The starting design is a 64-residue minibinder, two helices joined by a loop, with no reliably predicted placement on its target, an RNA polymerase sigma factor from Bacillota (possibly just one domain).

Target: MDDRELIELYFARDESAIKLTADRYGKYCFAIANNILASSEDAEEVVNETYLRAWNAIPPQKPAVFRLFLARITRNLSLNRYEKRNAKKRGGEAELALEELSECTAGSVSVDSELMKHELEKAVNVFLDGLPERERSIFLRRYFRFESNAEIAERFGISVNNLAVALSRTRKKLRKHLEKEGYFK

Starting design: SEKEVIRKLARFALRSPRRIRRSVAEIDFDDDDDDEEERRRLLRAGLRKVFVTILLTLAKLASQ

A model of the two together, with the target as the first chain:
Amino acid sequence: MDDRELIELYFARDESAIKLTADRYGKYCFAIANNILASSEDAEEVVNETYLRAWNAIPPQKPAVFRLFLARITRNLSLNRYEKRNAKKRGGEAELALEELSECTAGSVSVDSELMKHELEKAVNVFLDGLPERERSIFLRRYFRFESNAEIAERFGISVNNLAVALSRTRKKLRKHLEKEGYFK
Amino acid sequence: SEKEVIRKLARFALRSPRRIRRSVAEIDFDDDDDDEEERRRLLRAGLRKVFVTILLTLAKLASQ
């Protein structure tokens, strides 16, 4: 059975077209999805959704090259899932990073005026300028970009344990700096 | 609850105005001396304002 005959089954609303598509192109679509997602479970779900999307698109679409039509659907679904997965991961890392920063505020006094906000901005800038370049880069990646400890440790060629120690030391420096400036006790 | 506030702050930090998010994204793209340019962009692009807002909110939470 060639692709033209298979597409005719879609137009005829013959549900056997779905199984025939899976038999012919299932491994092809899975390879595309798994190359992007690196997760067989996610890739299987994308492939199944590919079939549904093809079923709903044909008719009225009549793809000239069925293989490329399926590849486009599979790739778009895979990229969308990849982006959603990355956004969720970054949100989780942001929560963890902010929990670490909350330690800096233990026993703090309130700061609630626009003038004090401007002075705090200056104090943070002075703190960052005073850090050694390596410590500053690590701190910015963790607390401004929300990179995981594993990601940062790999980039700097150190253990996750040594990275965690470095971050803890820098957080303590920040608190001490801000206490000296009168923002935290 | 402290975890609920932290979750909302994380969403705020990640959904901040496009200018702030663009500054974070630009950190990776442009150079050979990432650390100095990264610092300057963060300080100039207003990400320090976001960071200060986070610190102030965490401090207010700690005082309750």
């Amino acid at each position: 059975m060639d692709d033209r005959e298979l597409i005719e089954l879609y137009f005829a609303r013959d549900e056997s077209a779905i199984k025939l598509t899976a038999d012919r192109y299932g491994k092809y679509c899975f390879a595309i999805a798994n190359n992007i997602l690196a997760s067989s479970e996610d890739a299987e779900e994308v492939v199944n959704e590919t079939y549904l999307r093809a079923w709903n698109a044909i008719p009225p679409q009549k793809p000239a090259v069925f293989r490329l039509f399926l590849a486009r659907i599979t790739r778009n679904l895979s990229l969308n899932r990849y982006e959603k997965r990355n956004a969720k991961k970054r949100g989780g890392e942001a929560e963890l990073a902010l929990e670490e920063l909350s330690e800096c505020t233990a026993g703090s006094v309130s700061v609630d005026s626009e003038l004090m906000k401007h002075e705090l901005e200056k104090a943070v800038n002075v703190f960052l300028d005073g850090l050694p370049e390596r410590e500053r880069s690590i701190f910015l990646r963790r607390y401004f970009r929300f990179e995981s400890n594993a990601e940062i440790a790999e980039r700097f060629g150190i253990s996750v344990n040594n990275l965690a120690v470095a971050l803890s030391r820098t957080r303590k420096k920040l608190r001490k700096h801000l206490e000296k400036e009168g923002y935290f006790k | 609850s402290e975890k609920e506030v932290i979750r909302k702050l994380a969403r705020f930090a990640l959904r901040s105005p496009r200018r702030i998010r663009r500054s974070v994204a630009e950190i990776d793209f442009d150079d050979d001396d990432d650390d100095e340019e990264e610092r300057r962009r963060l300080l100039r692009a207003g990400l320090r304002k976001v960071f200060v807002t986070i610190l102030l909110t965490l401090a207010k939470l700690a005082s309750q």

All structures and binding outcomes here are computed, with no affinity measurements behind them. Each step makes swaps in the incumbent, the best design so far. Three-letter residue names belong to the target unless marked as the binder's.

## Step 1

Glutamate 2 goes to arginine and aspartate 34 to glutamate, neither having defined contacts beforehand. On this prediction, binding would be far stronger, and the variant becomes the incumbent. The arginine forms a salt bridge with Glu99 and a hydrogen bond to Ser102, while position 34 has no steady partner. Charge complementarity probably helps, though neither swap is tested alone.

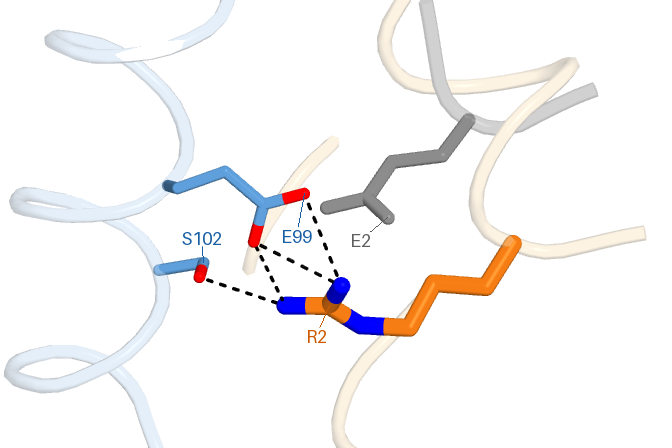
Glutamate 2 to arginine, with the old side chain gray, the new orange, and target Glu99 and Ser102 blue. Only one of the repeated predictions is pictured each time, with dashes for its possible hydrogen bonds; a bond that most other predictions lack is treated as absent in the text.

## Step 2

Alanine 10, against Ala94, goes to phenylalanine; leucine 14, against Arg90, Ala94 and Phe146, to isoleucine; and leucine 58, against Leu101 and Ser102, to isoleucine. Following these swaps, the modelled complex is far less stable. No dependable pose remains, perhaps because added bulk or branching near the backbone spoils the fit.

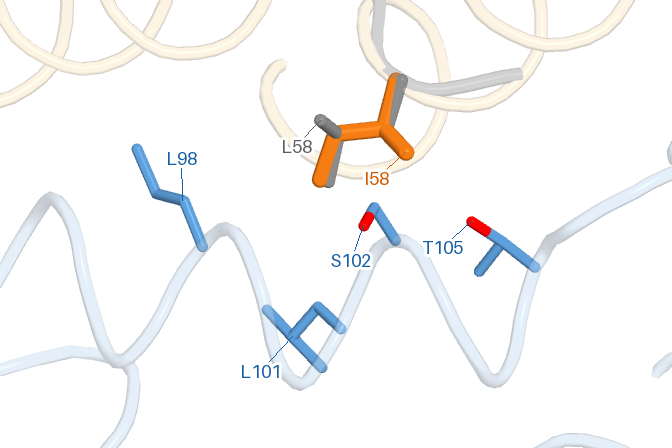
Leucine 58 to isoleucine, beside Leu101 and Ser102.

## Step 3

Arginine 22, hydrogen-bonded to Asn80, goes to lysine; loop aspartate 31, contacting Tyr28, Arg67 and Leu68, to leucine; and phenylalanine 51, among Leu101, Val124, Phe139, Phe144 and Leu174, to leucine. The predicted advantage lies heavily with the incumbent. The variant has no clear placement, plausibly from losing hydrophobic packing and a salt bridge to Arg67.

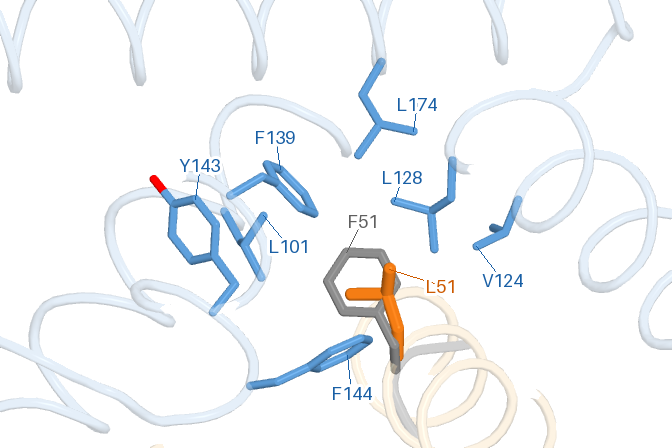
Phenylalanine 51 to leucine, among Val124, Phe139 and Phe144.

## Step 4

Phenylalanine 12 goes to tryptophan, proline 17 to glutamine and alanine 45 to serine; none starts with a steady contact. Predicted binding improves, and all three carry forward. The glutamine hydrogen-bonds to Phe144's backbone, and binder Ile6 gains Leu98 and Glu99. Removing proline may also steady the first helix.

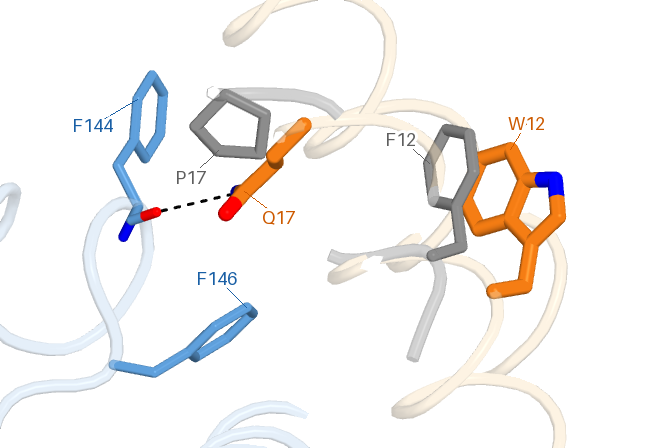
Proline 17 to glutamine and phenylalanine 12 to tryptophan, with Phe144 and Phe146.

## Step 5

Leucine 14, against Arg90, Ala94 and Phe146, goes to arginine, and isoleucine 54, against Leu98, to threonine. The variant is predicted to be neither stronger nor weaker, so the incumbent stays. Threonine retains Leu98; arginine keeps Ala94 and Phe146 and bonds to Asn86's backbone, perhaps offsetting contacts lost elsewhere.

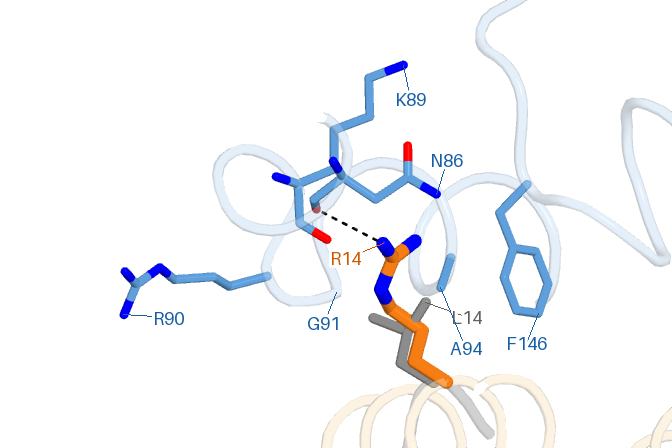
Leucine 14 to arginine, near Asn86, Ala94 and Phe146.

## Step 6

Isoleucine 6, on Leu98 and Glu99, goes to valine; arginine 18, salt-bridged to Glu83, to alanine; leucine 55, on Thr105, to valine; and alanine 59, on Phe184, to tyrosine. On this prediction, binding would be weaker. Tyrosine adds Ser108, Val109 and Tyr183, but lost salt bridges to Glu83 and Glu121 may outweigh them.

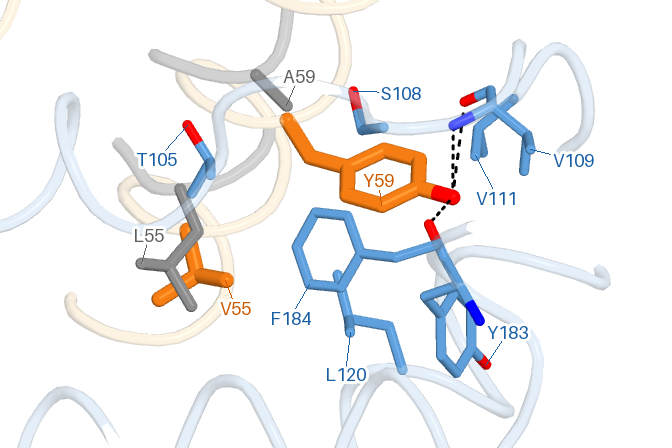
Alanine 59 to tyrosine and leucine 55 to valine, with Ser108, Leu120 and Phe184.

## Step 7

Tryptophan 12, without steady contacts, goes to lysine. Arginine 21 (on Leu79 and Tyr82), arginine 48 (on Val124 and Asn125) and isoleucine 54 (on Leu98) each go to leucine. The modelled complex is about equally stable, and nothing is kept. Position 48 exchanges its Asn125 hydrogen bond for packing against Glu121 and Phe144, while position 21 loses Leu79; gains and losses seem to cancel.

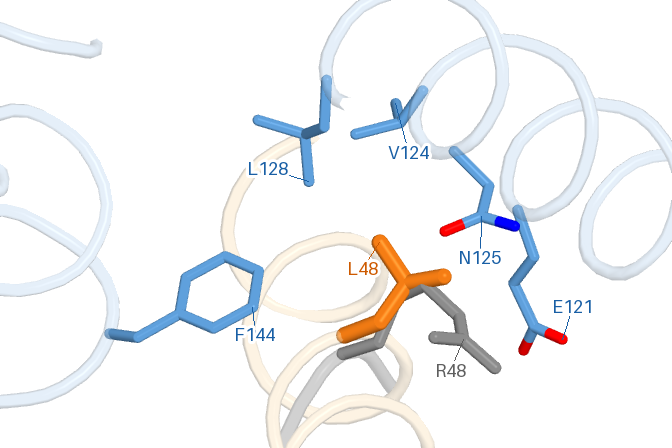
Arginine 48 to leucine, near Glu121, Asn125 and Phe144.

## Step 8

Isoleucine 6, on Leu98 and Glu99, goes to histidine; alanine 10, on Ala94 and Glu95, to tyrosine; and loop aspartate 32, salt-bridged to Arg67, to arginine. The incumbent has the edge in predicted binding. Tyrosine reaches Arg90, Gly91 and Phe146, but histidine loses Glu99 and the charge reversal forfeits Arg67, both plausible costs.

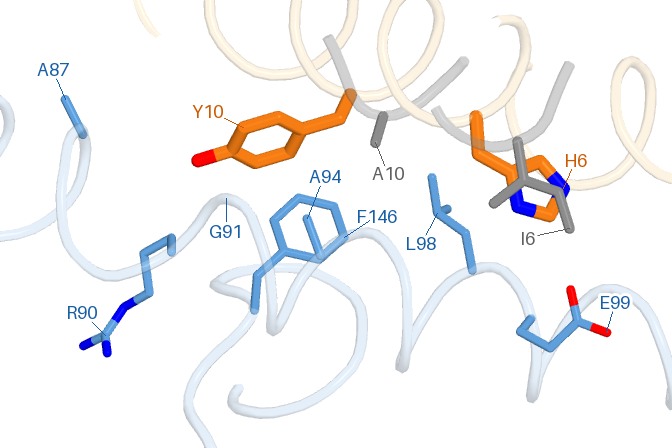
Alanine 10 to tyrosine and isoleucine 6 to histidine, with Ala94, Leu98 and Phe146.

## Step 9

Leucine 14, on Arg90, Ala94 and Phe146, goes to tyrosine, and arginine 22, engaging Leu79, Asn80 and Glu83, to lysine. Predicted binding holds, and the incumbent stays. Tyrosine loses Ala94 and lysine only grazes Leu79, but new bonds elsewhere, to the backbone of Tyr143 and Phe144, may compensate.

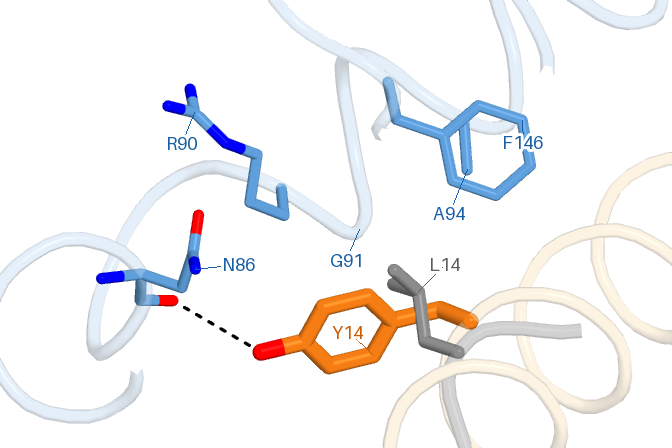
Leucine 14 to tyrosine, beside Arg90 and Phe146.

## Step 10

Arginine 2, bonded to Glu99 and Ser102, goes to lysine; arginine 7, salt-bridged to Glu95, to glutamate; leucine 14, on Arg90, Ala94 and Phe146, to phenylalanine; and leucine 58, on Leu101, Ser102 and Thr105, to serine. This variant is predicted to be much the weaker binder. Phenylalanine packs more widely, but lysine loses both partners, glutamate faces a like charge and serine keeps only Ser102. Any of these three could contribute.

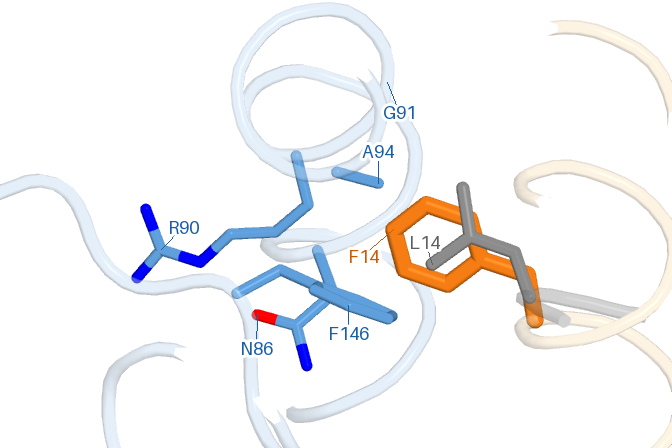
Leucine 14 to phenylalanine, near Asn86, Arg90 and Phe146.

## Step 11

Phenylalanine 29 and aspartate 35, both brushing Leu68, go to tyrosine; lysine 49, salt-bridged to Glu121, to glutamine; and phenylalanine 51, in the hydrophobic cluster around Phe139, to leucine. On this prediction, binding would weaken. Glutamine still hydrogen-bonds to Glu121, but leucine reaches only Phe144, suggesting it underfills the site.

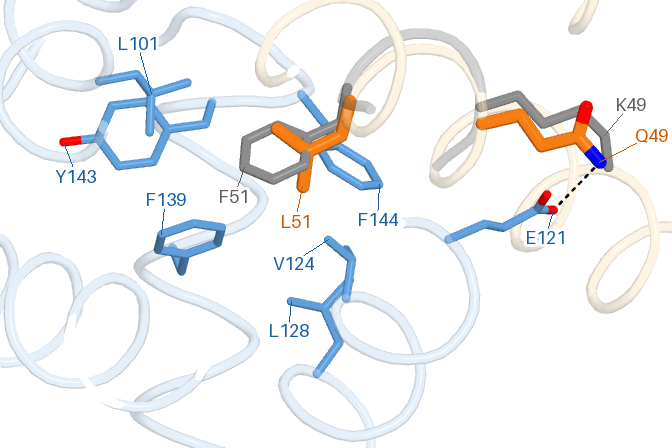
Phenylalanine 51 to leucine and lysine 49 to glutamine, with Glu121, Phe139 and Phe144.

## Step 12

Loop aspartate 28, grazing Arg72, goes to glutamate, and leucine 55, on Thr105, to isoleucine. Afterwards the modelled complex is about as stable, and neither is kept. Glutamate has no lasting partner, while isoleucine retains Thr105 and adds Leu101. The chemistry probably changes too little to matter.

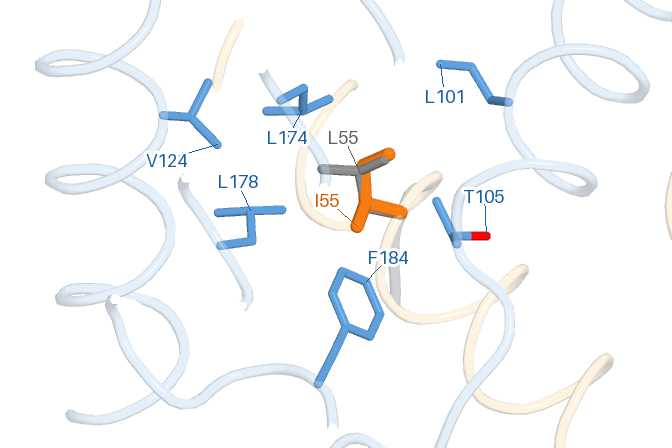
Leucine 55 to isoleucine, beside Leu101 and Thr105.

## Step 13

Arginine 2, bonded to Glu99 and Ser102, goes to histidine; arginine 40, brushing Asn35, to lysine; phenylalanine 51, in its hydrophobic cluster, to tyrosine; and leucine 58, on Leu101, Ser102 and Thr105, to methionine. The incumbent has a large predicted advantage. Histidine manages only a hydrogen bond to Glu99, methionine loses Leu101, and tyrosine touches just Leu128 and Phe144. Its hydroxyl may suit this oily site poorly.

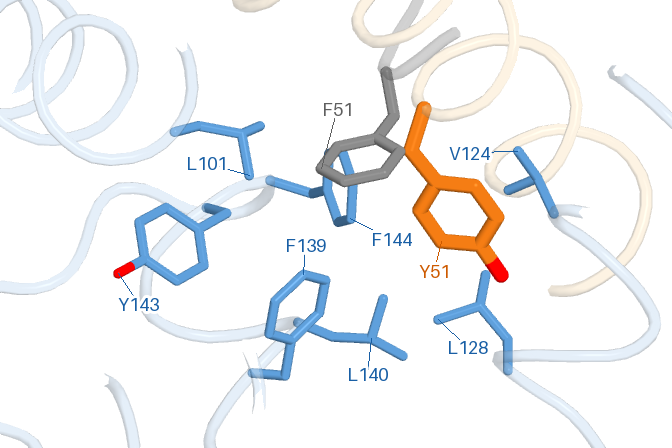
Phenylalanine 51 to tyrosine, with Leu128, Phe139 and Phe144.

## Step 14

Glutamate 34, without steady contacts, goes to aspartate; arginine 48, on Val124 and Asn125, to threonine; leucine 55, on Thr105, to glutamine; and alanine 62, skimming Thr105 and Ala106, to serine. Computed binding improves, giving a new incumbent. Threonine keeps the Asn125 hydrogen bond and adds Glu121, serine bonds to Thr105's backbone, and glutamine makes only glancing contacts. Binder Arg44 now engages Asn125, Leu128 and Asp129, perhaps given room by its shorter neighbor.

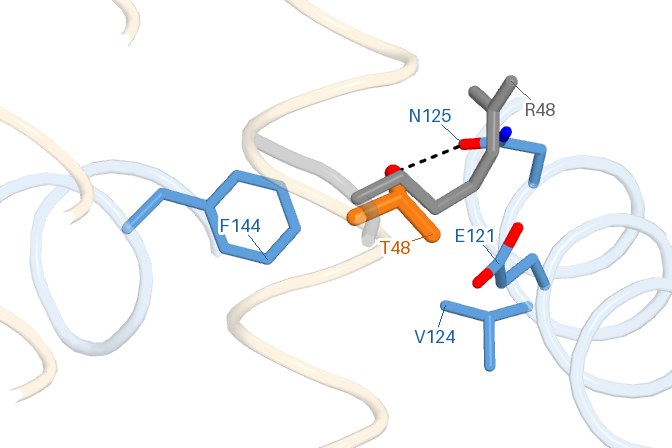
Arginine 48 to threonine, near Glu121, Val124 and Asn125.

## Step 15

Aspartate 35, brushing Leu68, goes to glutamate, and glutamate 36, touching Ile32 and salt-bridged to Arg75, to aspartate. The variant is predicted to be the weaker binder. Position 35 takes over the bridge, but position 36 loses both partners. With charge unchanged, side-chain reach is the likely issue.

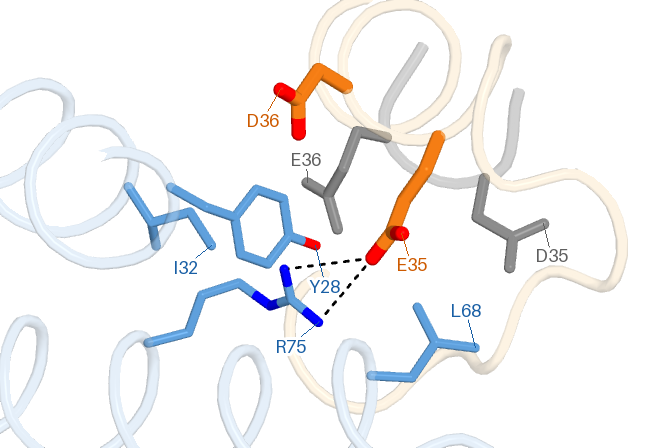
Glutamate 36 to aspartate and aspartate 35 to glutamate, with Ile32 and Arg75.

## Step 16

Arginine 7, paired with Glu95, goes to glutamate; glutamine 17, bonded to Phe144, to tyrosine; arginine 18, paired with Glu83, to histidine; and alanine 25, whose backbone bonds to Arg75, to tyrosine. On this prediction, binding would be little different, so the incumbent stays. Both salt bridges vanish, but new packing, on Tyr82 and Arg145 from position 17 and Ile36 and Leu79 from position 25, may repay them.

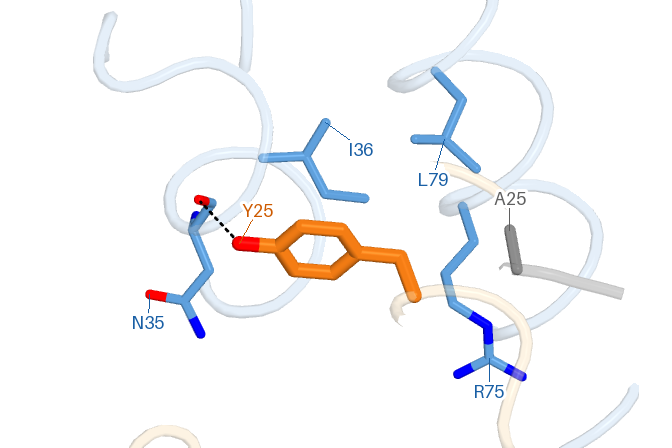
Alanine 25 to tyrosine, near Asn35, Ile36 and Leu79.

## Step 17

Arginine 2, bonded to Glu99 and Ser102, goes to glutamate; glutamine 17, bonded to Phe144, to proline; and glutamine 55, skimming Leu101, Thr105 and Leu174, to leucine. Following these reversions, the modelled complex is far less stable. Leucine regains Thr105, but positions 2 and 17 lose their bonds, the likelier cause given steps 1 and 4.

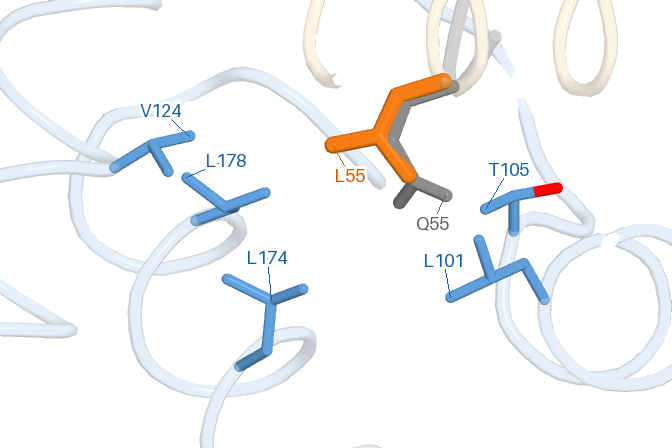
Glutamine 55 to leucine, with Leu101, Thr105 and Leu174.

## Step 18

Leucine 14, on Arg90, Ala94 and Phe146, goes to arginine; threonine 48, on Glu121, Val124 and Asn125, to isoleucine; and serine 62, bonded to Thr105, to arginine. Predicted binding is roughly tied, and nothing is kept. Isoleucine adds Leu128 and Phe144, and both arginines bond to target backbone. Losing threonine's hydrogen bond and placing a positive charge near Arg175 may cancel those gains.

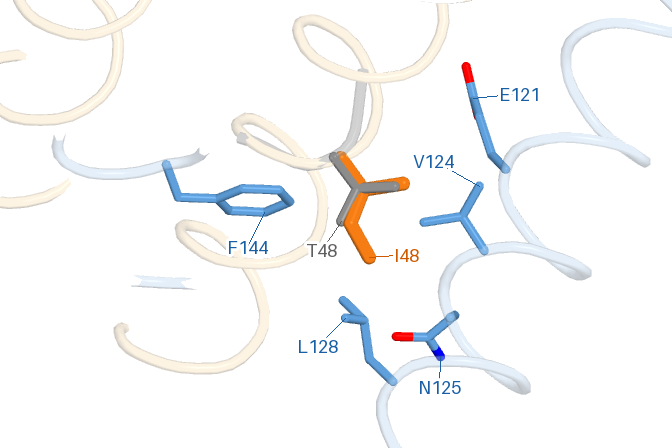
Threonine 48 to isoleucine, near Asn125, Leu128 and Phe144.

## What the target wants

The best design comes from step 14, incorporates steps 1 and 4 (with position 34 restored), and is predicted to bind far better than the start.

Final design: SRKEVIRKLARWALRSQRRIRRSVAEIDFDDDDDDEEERRRLLRSGLTKVFVTIQLTLAKLSSQ

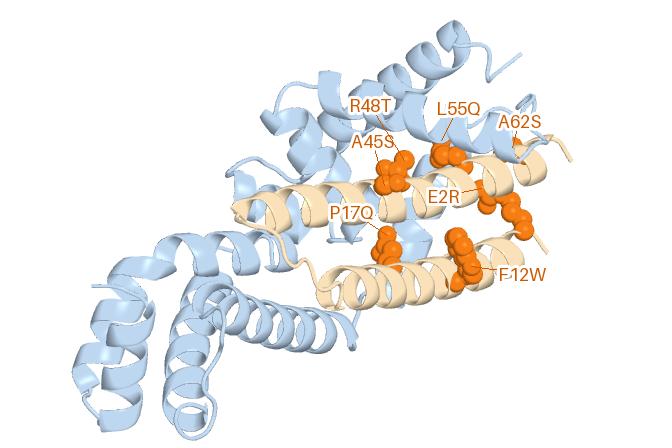
The final complex, target pale blue and binder pale orange, with side chains that differ from the start as orange spheres.

Because swaps always come in groups, preferences at single positions are inferences. On the binder's first helix, the predictions favor arginine 2 facing Glu99 and Ser102, isoleucine 6 on Leu98, a small alanine 10 against Ala94, and glutamine over proline at 17. On the second, they favor phenylalanine 51 in the cluster around Phe139 and Phe144, leucine 58 on Leu101, and glutamate 36 reaching Ile32 and Arg75. Small hydrogen-bonding side chains serve at 48 and 62, though larger ones can tie, and position 14 accepts leucine, arginine or tyrosine.

The predictions disfavor replacing binder Arg2, Phe51 or Leu58, even with similar residues, putting an aromatic ring at 10, or removing the loop aspartates near Arg67. They reward preserving these interactions more consistently than adding contacts with bigger side chains.